# Designing a minibinder for a DnaB-like domain protein

The target is the DNA helicase DnaB-like N-terminal domain-containing protein from Phycisphaerae.

Target sequence: MTARPATPGGYKIPPYSVNDEKVLVGSMLERPEITDAVAAIVTDPDAFFRPEHGRLYRAILAARANGHAPDSATMLAALEAGGHLTTLGGLDGIRGMRDAAVDDDAALASARVIREKSLMRALIDVITEMLNDVYHAQDGFEAVLKRSKRQLTELGHASGVTKPRASRSKK

Starting binder sequence: MEEIFRRNRRLFRAIGTEAVRRGEITPDIAESVVRYMVESLRRRAGPDTPESRQRLEQLARVYLSLSGFLPPEDR

Co-folded model of the target and the binder:
């Protein structure tokens, strides 16, 4: 059984920007001092569409937390542990990312693009849950609405768009 | 539960394969798309009960429809 497009060119794929991911990680490798500013924007390494970029990002964060600059051996080990070394082209791939580095302001702009694309992908997931509920839930409109609002609220908290409170159940 | 993920991975690959055929993404990006979509279903899987299985299948069909793909014979 294979899926086929409903109309020519009518399919959609999740939003992403692999170029911004490459640029951001490359800039962090060249100038590790921007790491704290980047981490304030991209708080979740799973925001990266490509897992190999996410693994490098985690490794850079870990090196920073330990008081170390990220080096090529550490980055290579992170890719090898995940099985992604050949995807990026090994050391040549890491060098290519360093060569794509941009200034701090441009790197932070790329971080915001990555965050936005990740949030839009997460919103697609919420939309699919809500649509599925609309067609299949058996417990009525109010229950569907309540679940939908909770999912959107949780996404807003995870994104930093809304500020979580300590606990609403304590009120 | 694994059979649901395997079947739907094949369907999601059709999305990636078509986008590659049209020159809109590379095969590498297509693999990332399929992985993302399968992982999205996995995150939303519940316990392995008939009710959870039915819900997951419904969700997968919604996801394919929103992506512009329909399974053959199920229009």
């Amino acid at each position: 059984m294979t899926a086929r497009p409903a109309t020519p060119g009518g399919y959609k794929i999740p939003p992403y920007s692999v170029n911004d991911e490459k640029v951001l990680v490359g800039s962090m490798l060249e100038r590790p001092e921007i790491t704290d500013a980047v981490a304030a924007i991209v708080t979740d390494p799973d925001a990266f569409f490509r897992p190999e970029h996410g693994r490098l990002y985690r490794a850079i964060l870990a090196a920073r937390a330990n008081g170390h600059a990220p080096d090529s051996a550490t980055m290579l080990a992170a890719l090898e542990a995940g099985g992604h070394l050949t995807t990026l082209g090994g050391l040549d791939g890491i060098r290519g990312m360093r060569d794509a580095a941009v200034d701090d302001d441009a790197a932070l702009a790329s971080a915001r693009v990555i965050r936005e694309k990740s949030l839009m992908r997460a919103l697609i997931d919420v939309i699919t849950e809500m649509l599925n509920d609309v067609y299949h839930a058996q417990d009525g409109f109010e229950a569907v609405l309540k679940r939908s609002k909770r999912q959107l609220t949780e996404l807003g908290h995870a994104s930093g768009v809304t500020k979580p409170r300590a606990s609403r159940s304590k009120k | 539960m694994e059979e649901i993920f395997r079947r739907n991975r094949r369907l999601f690959r059709a999305i990636g394969t078509e986008a590659v055929r049209r020159g809109e993404i590379t095969p590498d990006i297509a693999e990332s798309v399929v992985r993302y979509m399968v992982e999205s279903l996995r995150r939303r899987a519940g316990p392995d009960t008939p009710e959870s299985r039915q819900r997951l299948e419904q969700l997968a069909r919604v996801y394919l429809s929103l992506s512009g793909f329909l399974p053959p014979e199920d229009r």

Every structure and effect reported here rests on a computer prediction of the interface, not on measurement.

## Mutant 1

What happens when the starting binder, the initial template, takes Ala14→Ser in helix 1 and Leu59→Ile in helix 3?

Prediction: Predicted binding is about the same, and the template is kept. Leu59 lies against target Thr128 and Asn132, while isoleucine, which branches closer to the backbone, keeps only Asn132. Ser14 grazes target Thr2, where alanine has no steady partner, and binder Glu24 settles against target Tyr11. These small changes may offset one another.

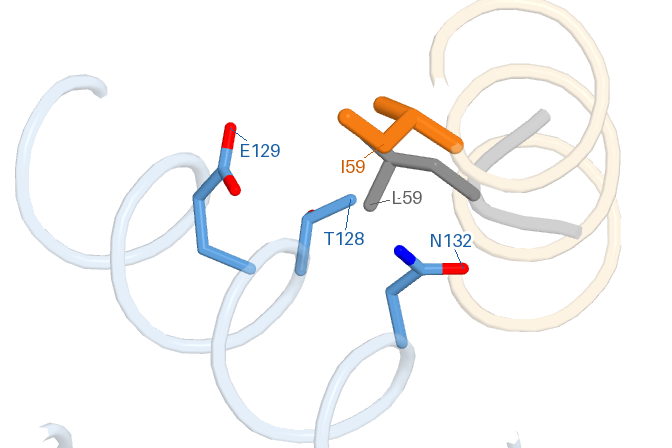
Leu59→Ile near target Thr128, Glu129 and Asn132, with the old side chain in gray, the new one in orange and target residues in blue. Dashes in these pictures mark polar contacts in a single prediction; the description keeps to bonds found in a majority of the models.

## Mutant 2

What is the effect of Glu24→Tyr, in the binder loop after helix 1?

Prediction: There is little change in predicted binding, so the template stays. Glutamate only brushes target Tyr11, whereas tyrosine rests against both Pro8 and Tyr11. Aromatic rings generally suit such partners, but the added contact brings no evident benefit here.

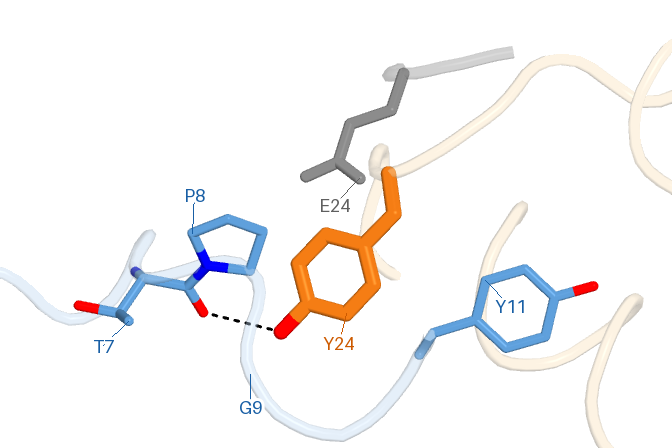
Glu24→Tyr with target Thr7, Pro8, Gly9 and Tyr11.

## Mutant 3

How does the binder fare with Ser32→Lys in helix 2 and Ser67→Trp in helix 3?

Prediction: Predicted binding is weaker, and both mutations are dropped. In the template, Ser32 touches target Phe49, and Ser67 shares a backbone hydrogen bond with target Lys12. The mutant cannot be placed reliably, so its contacts are unknown. Either large side chain might crowd a space that serine fits.

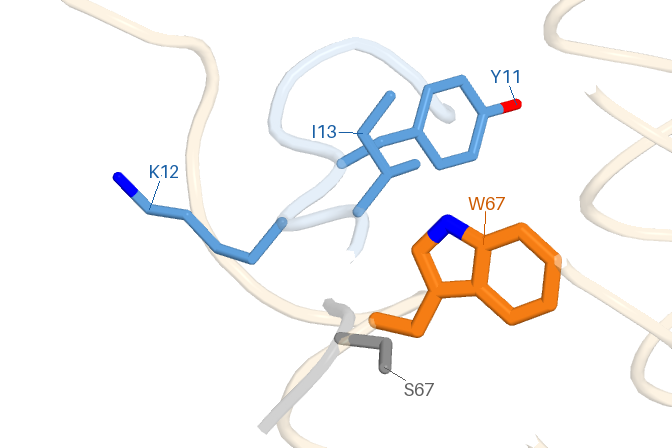
Ser67→Trp with target Tyr11, Lys12 and Ile13.

## Mutant 4

What follows from Leu11→Val in helix 1 and Pro72→Leu in the binder's tail?

Prediction: The pair leaves predicted binding essentially unchanged and is not adopted. Neither residue at binder position 11 steadily touches the target. Leu72 loses the proline's contact with target Ala3, while binder Glu24 gains one with target Tyr11. That tail contact appears dispensable.

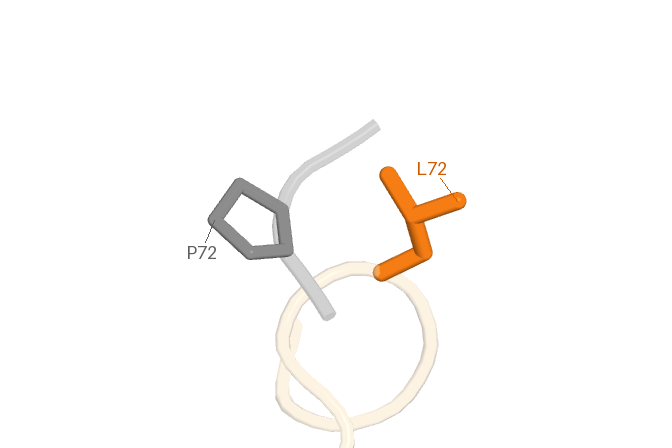
Pro72→Leu, with the old binder laid onto the new pose and no target residue near enough to draw.

## Mutant 5

What do Val33→Gln in helix 2 and Leu59→Met in helix 3 do together?

Prediction: Predicted binding holds about level, and the template is retained. Val33 sits in a hydrophobic patch of target Ile13, Pro14 and Phe49, of which polar glutamine keeps only Ile13. Met59 lies against target Glu129 instead of Thr128 and Asn132. The contacts do not explain why this reduced packing is tolerated.

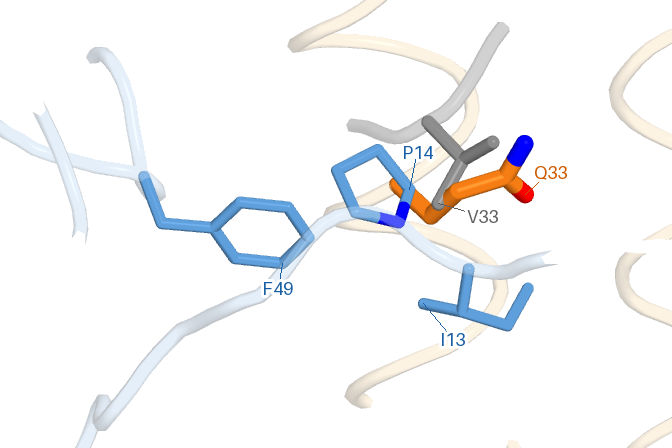
Val33→Gln with target Ile13, Pro14 and Phe49.

## Mutant 6

How does the template respond to Tyr36→Ile in helix 2 and Ser67→Arg in helix 3?

Prediction: This combination gives weaker predicted binding and is set aside. Tyr36 normally lies against target Pro14, Phe49 and Arg121, and the backbone of Ser67 bonds to that of target Lys12. No dependable arrangement emerges for the mutant, so the loss cannot be traced to either site.

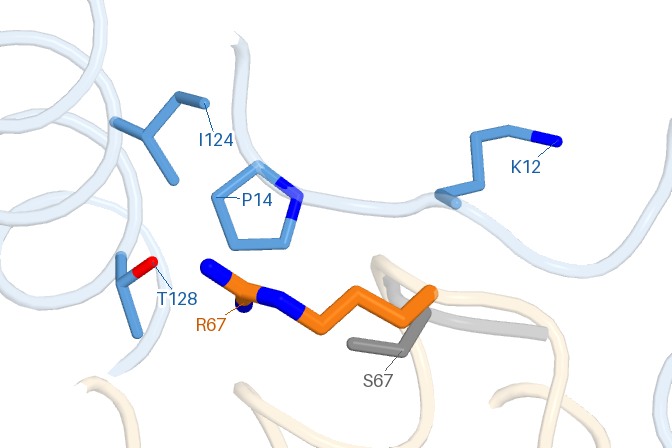
Ser67→Arg with target Lys12, Pro14, Ile124 and Thr128.

## Mutant 7

What does Tyr36→Thr do on its own?

Prediction: Predicted binding is weaker, so the template keeps tyrosine. The mutant's position on the target is uncertain, but this time a single mutation is responsible. Threonine is probably too small to replace a ring that spans target Pro14, Phe49 and Arg121.

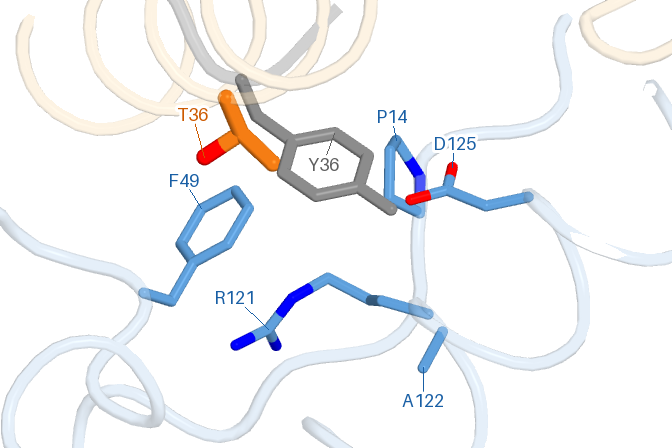
Tyr36→Thr with target Pro14, Phe49, Arg121, Ala122 and Asp125.

## Mutant 8

What comes of Val33→Phe in helix 2 with Phe69→Val in the tail?

Prediction: Predicted binding is stronger, and this mutant becomes the template. Phe33 keeps valine's contacts with target Ile13 and Pro14 but not Phe49, and Val69 gives up the tail's contact with target Ala3.

The binder also shifts. Its Ala19 moves from target Tyr11 to Ile13, and its Arg35 hydrogen-bonds to target His84. Binder Tyr36 leaves target Pro14 and gains a hydrogen bond to Arg121, while binder Arg43 loses its salt bridge to target Asp125. A larger hydrophobic group at position 33 may seat the binder better, though neither mutation is tested alone.

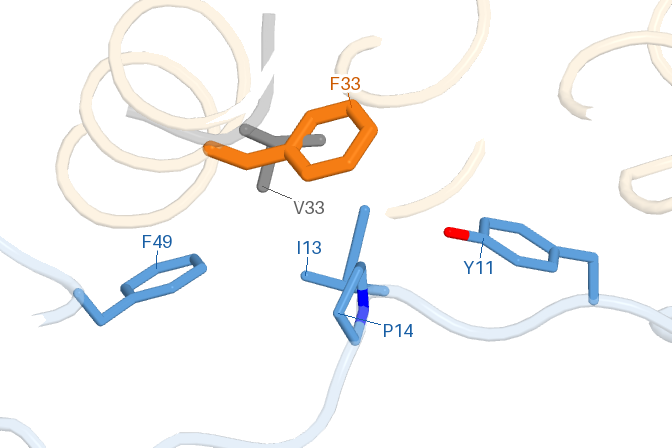
Val33→Phe with target Tyr11, Ile13, Pro14 and Phe49.

## Mutant 9

How does Gln58→Arg in helix 3 affect the binder?

Prediction: The mutation makes predicted binding weaker and is discarded. Gln58 hydrogen-bonds to target Asn132 and His136, whereas arginine touches His136 but makes neither bond. Binder Tyr63 and Leu66 also lose hold of target Tyr11. New contacts from binder Glu18, Ser67 and Gly68 to target Gly10 or Tyr11 apparently do not compensate. The longer, charged side chain may disturb how helix 3 sits.

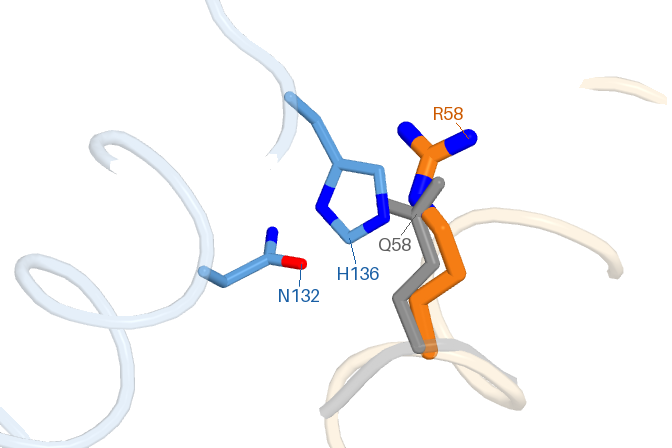
Gln58→Arg with target Asn132 and His136.

## Mutant 10

What happens with Leu66→Glu and Ser67→Phe, neighbors at the end of helix 3?

Prediction: Predicted binding comes out weaker, leaving the template as it is. Leu66 holds target Tyr11 through packing and a backbone hydrogen bond, whereas Glu66 merely grazes target Leu131. Phe67 trades serine's contact with target Tyr11 for Lys12 and Pro14. The binder shifts, and its Gln58 loses the bond to target Asn132. A charge in hydrophobic surroundings, added bulk, or both could be responsible.

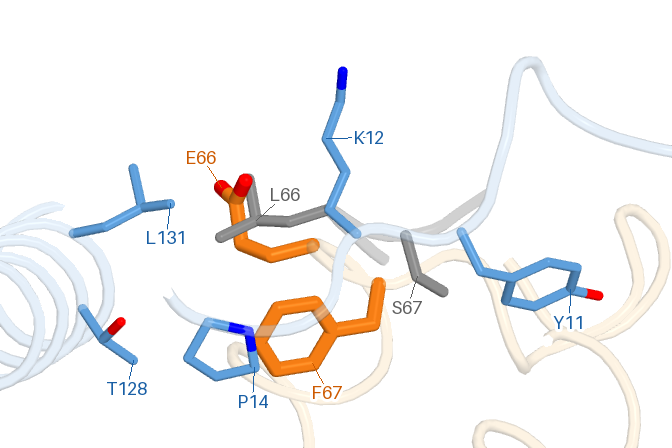
Leu66→Glu and Ser67→Phe with target Tyr11, Lys12, Pro14, Thr128 and Leu131.

## Mutant 11

What is the result of Ser32→Val and Tyr36→Lys, a turn apart on helix 2?

Prediction: Predicted binding is far weaker, and neither mutation is kept. Val32 adds target Arg50 to serine's contact with Phe49. Lys36 still touches Phe49 and bonds to the backbone of target Phe48, but it puts a positive charge beside target Arg121, tyrosine's hydrogen-bond partner. Binder Arg43 also loses the salt bridge it makes to target Asp46 in this template. Repulsion may compound the loss of the ring, although valine's share is unknown.

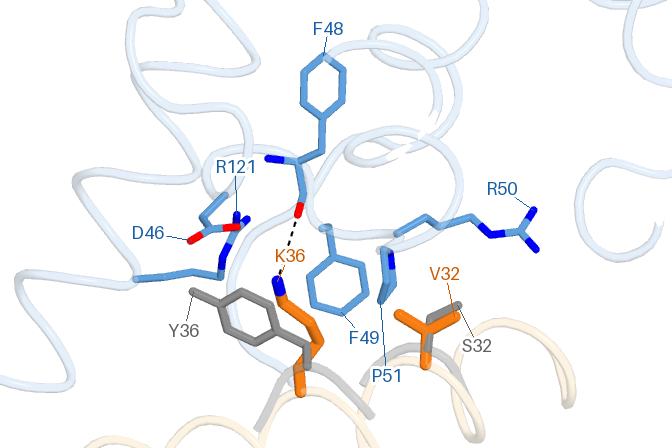
Ser32→Val and Tyr36→Lys with target Asp46, Phe48, Phe49, Arg50, Pro51 and Arg121.

## Mutant 12

How does Gln58→Gly in helix 3 affect the binder?

Prediction: The mutant shows stronger predicted binding and takes over as the template. Glycine gives up glutamine's hydrogen bonds to target Asn132 and His136 and scarcely touches either. Binder Arg55 gains a backbone hydrogen bond to Asn132, while binder Ser67 loosens from target Tyr11. Glycine usually destabilizes helices, but here it may let helix 3 approach more closely, which would also fit the result with bulky arginine.

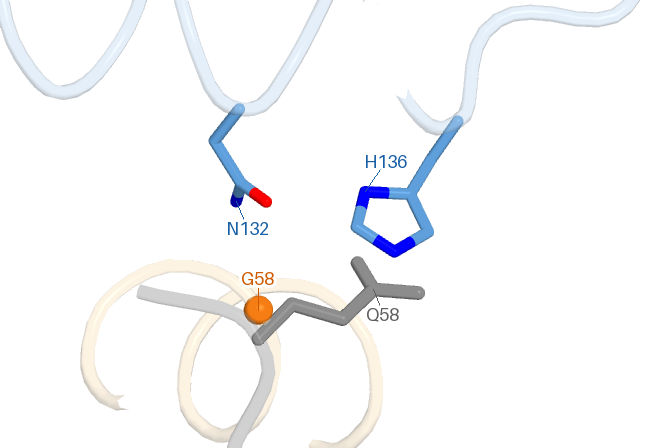
Gln58→Gly with target Asn132 and His136.

## Mutant 13

What do Asp28→Glu and Arg43→His, toward opposite ends of helix 2, bring about?

Prediction: Weaker predicted binding results, and the template stands. Asp28 forms a salt bridge with target Arg50, but the longer glutamate finds no steady partner. Histidine, shorter than arginine and mostly neutral, hardly reaches target Asp46 and loses that salt bridge. Either broken charge pair could account for the decline.

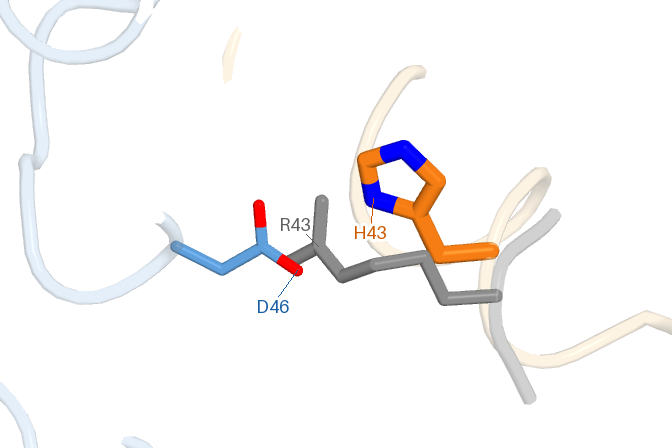
Arg43→His with target Asp46.

## Mutant 14

How does the binder do with Glu39→Tyr in helix 2 and Ser67→Met in helix 3?

Prediction: Its predicted binding is weaker, so the pair is not carried forward. Glu39 rests on target Pro51, while tyrosine lies against target Asp46 and hydrogen-bonds to it. Met67 reaches target Pro14, whereas serine only skims Gly9 through Tyr11. Binder Arg43 loses its packing on Asp46 and pairs with target Asp125, and binder Tyr36 loses its bond to target Arg121. The new contacts may displace more useful ones.

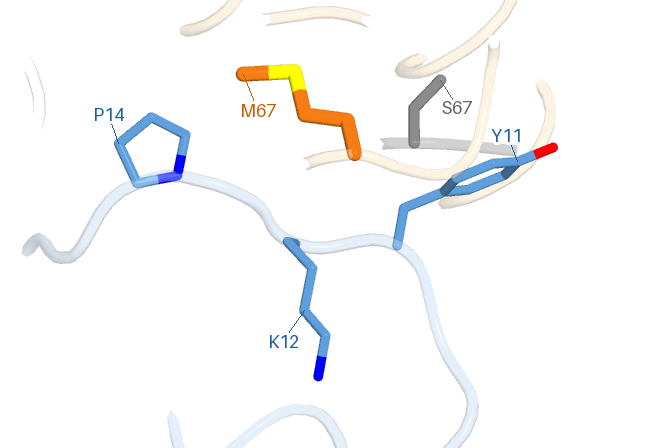
Ser67→Met with target Tyr11, Lys12 and Pro14.

## Mutant 15

What is the effect of Glu18→Asp in helix 1 together with Arg43→Lys in helix 2?

Prediction: Predicted binding is far weaker, and the template is unchanged. Neither acid at binder position 18 has a steady target contact. Lys43 keeps the salt bridge to target Asp46 but lacks the packing that arginine provides. Both mutations preserve charge, and this modest difference in contacts does not explain so large a drop.

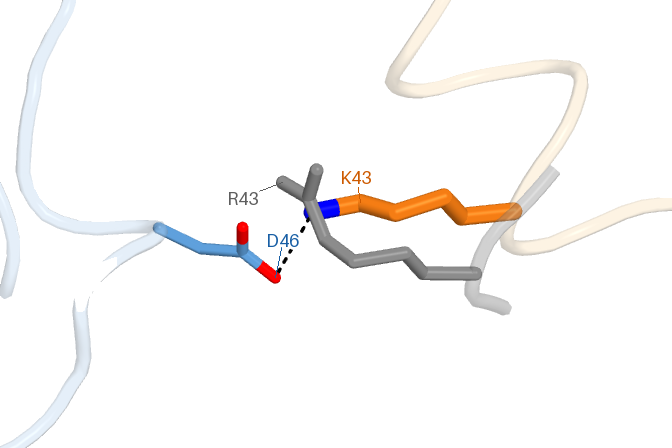
Arg43→Lys with target Asp46.

## Mutant 16

What follows from Phe33→Met in helix 2 and Arg55→His in helix 3 of the binder?

Prediction: Together they make predicted binding weaker, and both are dropped. In this template Phe33 touches target Tyr11, Ile13, Pro14 and Phe49, while methionine keeps only Ile13 and Pro14. His55 hydrogen-bonds to target Glu129, replacing arginine's salt bridge there and its backbone bond to Asn132. Binder Tyr36 also loses its bond to target Arg121. Reduced hydrophobic coverage and the lost charge pair are both plausible causes.

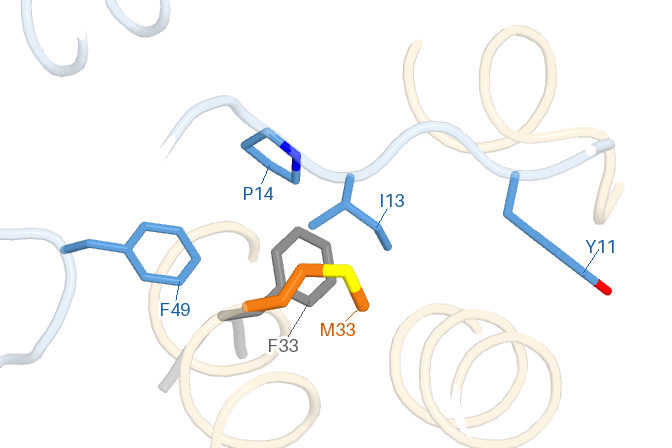
Phe33→Met with target Tyr11, Ile13, Pro14 and Phe49.

## Mutant 17

What comes of Arg22→Leu in helix 1 with Ser32→Thr in helix 2?

Prediction: Predicted binding is stronger, and both mutations enter the template. Position 22 stays peripheral, brushing target Ala6 instead of Pro8 and Gly9. Thr32 keeps serine's contact with target Phe49 and adds Arg50. Binder Glu39 gains a salt bridge to target Arg55, and binder Ala19 meets target Tyr11 as binder Leu66 lets go of it. Threonine's extra methyl group may help, but its effect cannot be separated from leucine's.

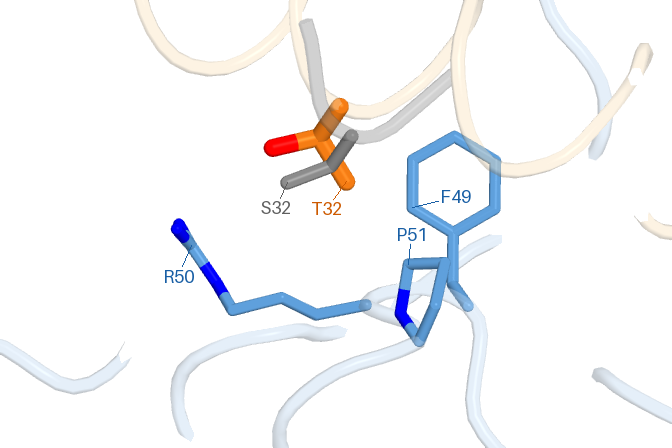
Ser32→Thr with target Phe49, Arg50 and Pro51.

## Which design comes out best?

Mutant 17 does, with far stronger predicted binding than the starting binder and a confidently modelled interface. It carries Arg22→Leu, Ser32→Thr, Val33→Phe, Gln58→Gly and Phe69→Val.

Final binder sequence: MEEIFRRNRRLFRAIGTEAVRLGEITPDIAETFVRYMVESLRRRAGPDTPESRQRLEGLARVYLSLSGVLPPEDR

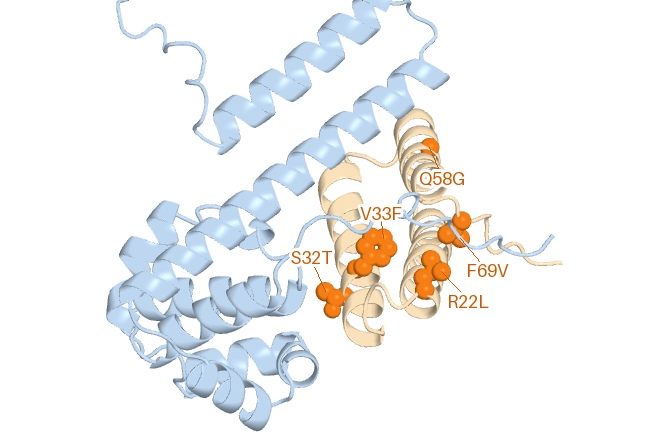
The whole final complex, with the target in pale blue, the binder in pale orange and side chains that differ from the start as orange spheres.

## What does this target want from a binder?

The predictions favor an aromatic center on binder helix 2. Phe33 covers target Ile13, Pro14 and Phe49, while Tyr36 lies against target Phe49 and bonds to Arg121. Every mutant lacking that tyrosine has weaker predicted binding. Nearby, a small residue such as binder Thr32 suits target Phe49 and Arg50.

Around this center they favor complementary charges: binder Asp28 with target Arg50, binder Glu39 with target Arg55, binder Arg43 with target Asp46, and binder Arg44 and Arg55 with the target's acidic Asp125 and Glu129 patch. On helix 3, glycine is preferred at position 58, while binder Leu59, Val62 and Tyr63 supply packing around target Thr128.

The predictions argue against arginine at binder position 58. They also disfavor a positive charge at 36, an acid at 66, bulk at 67 and replacements for Arg43, even lysine, although these warnings rest on paired mutations and are less certain.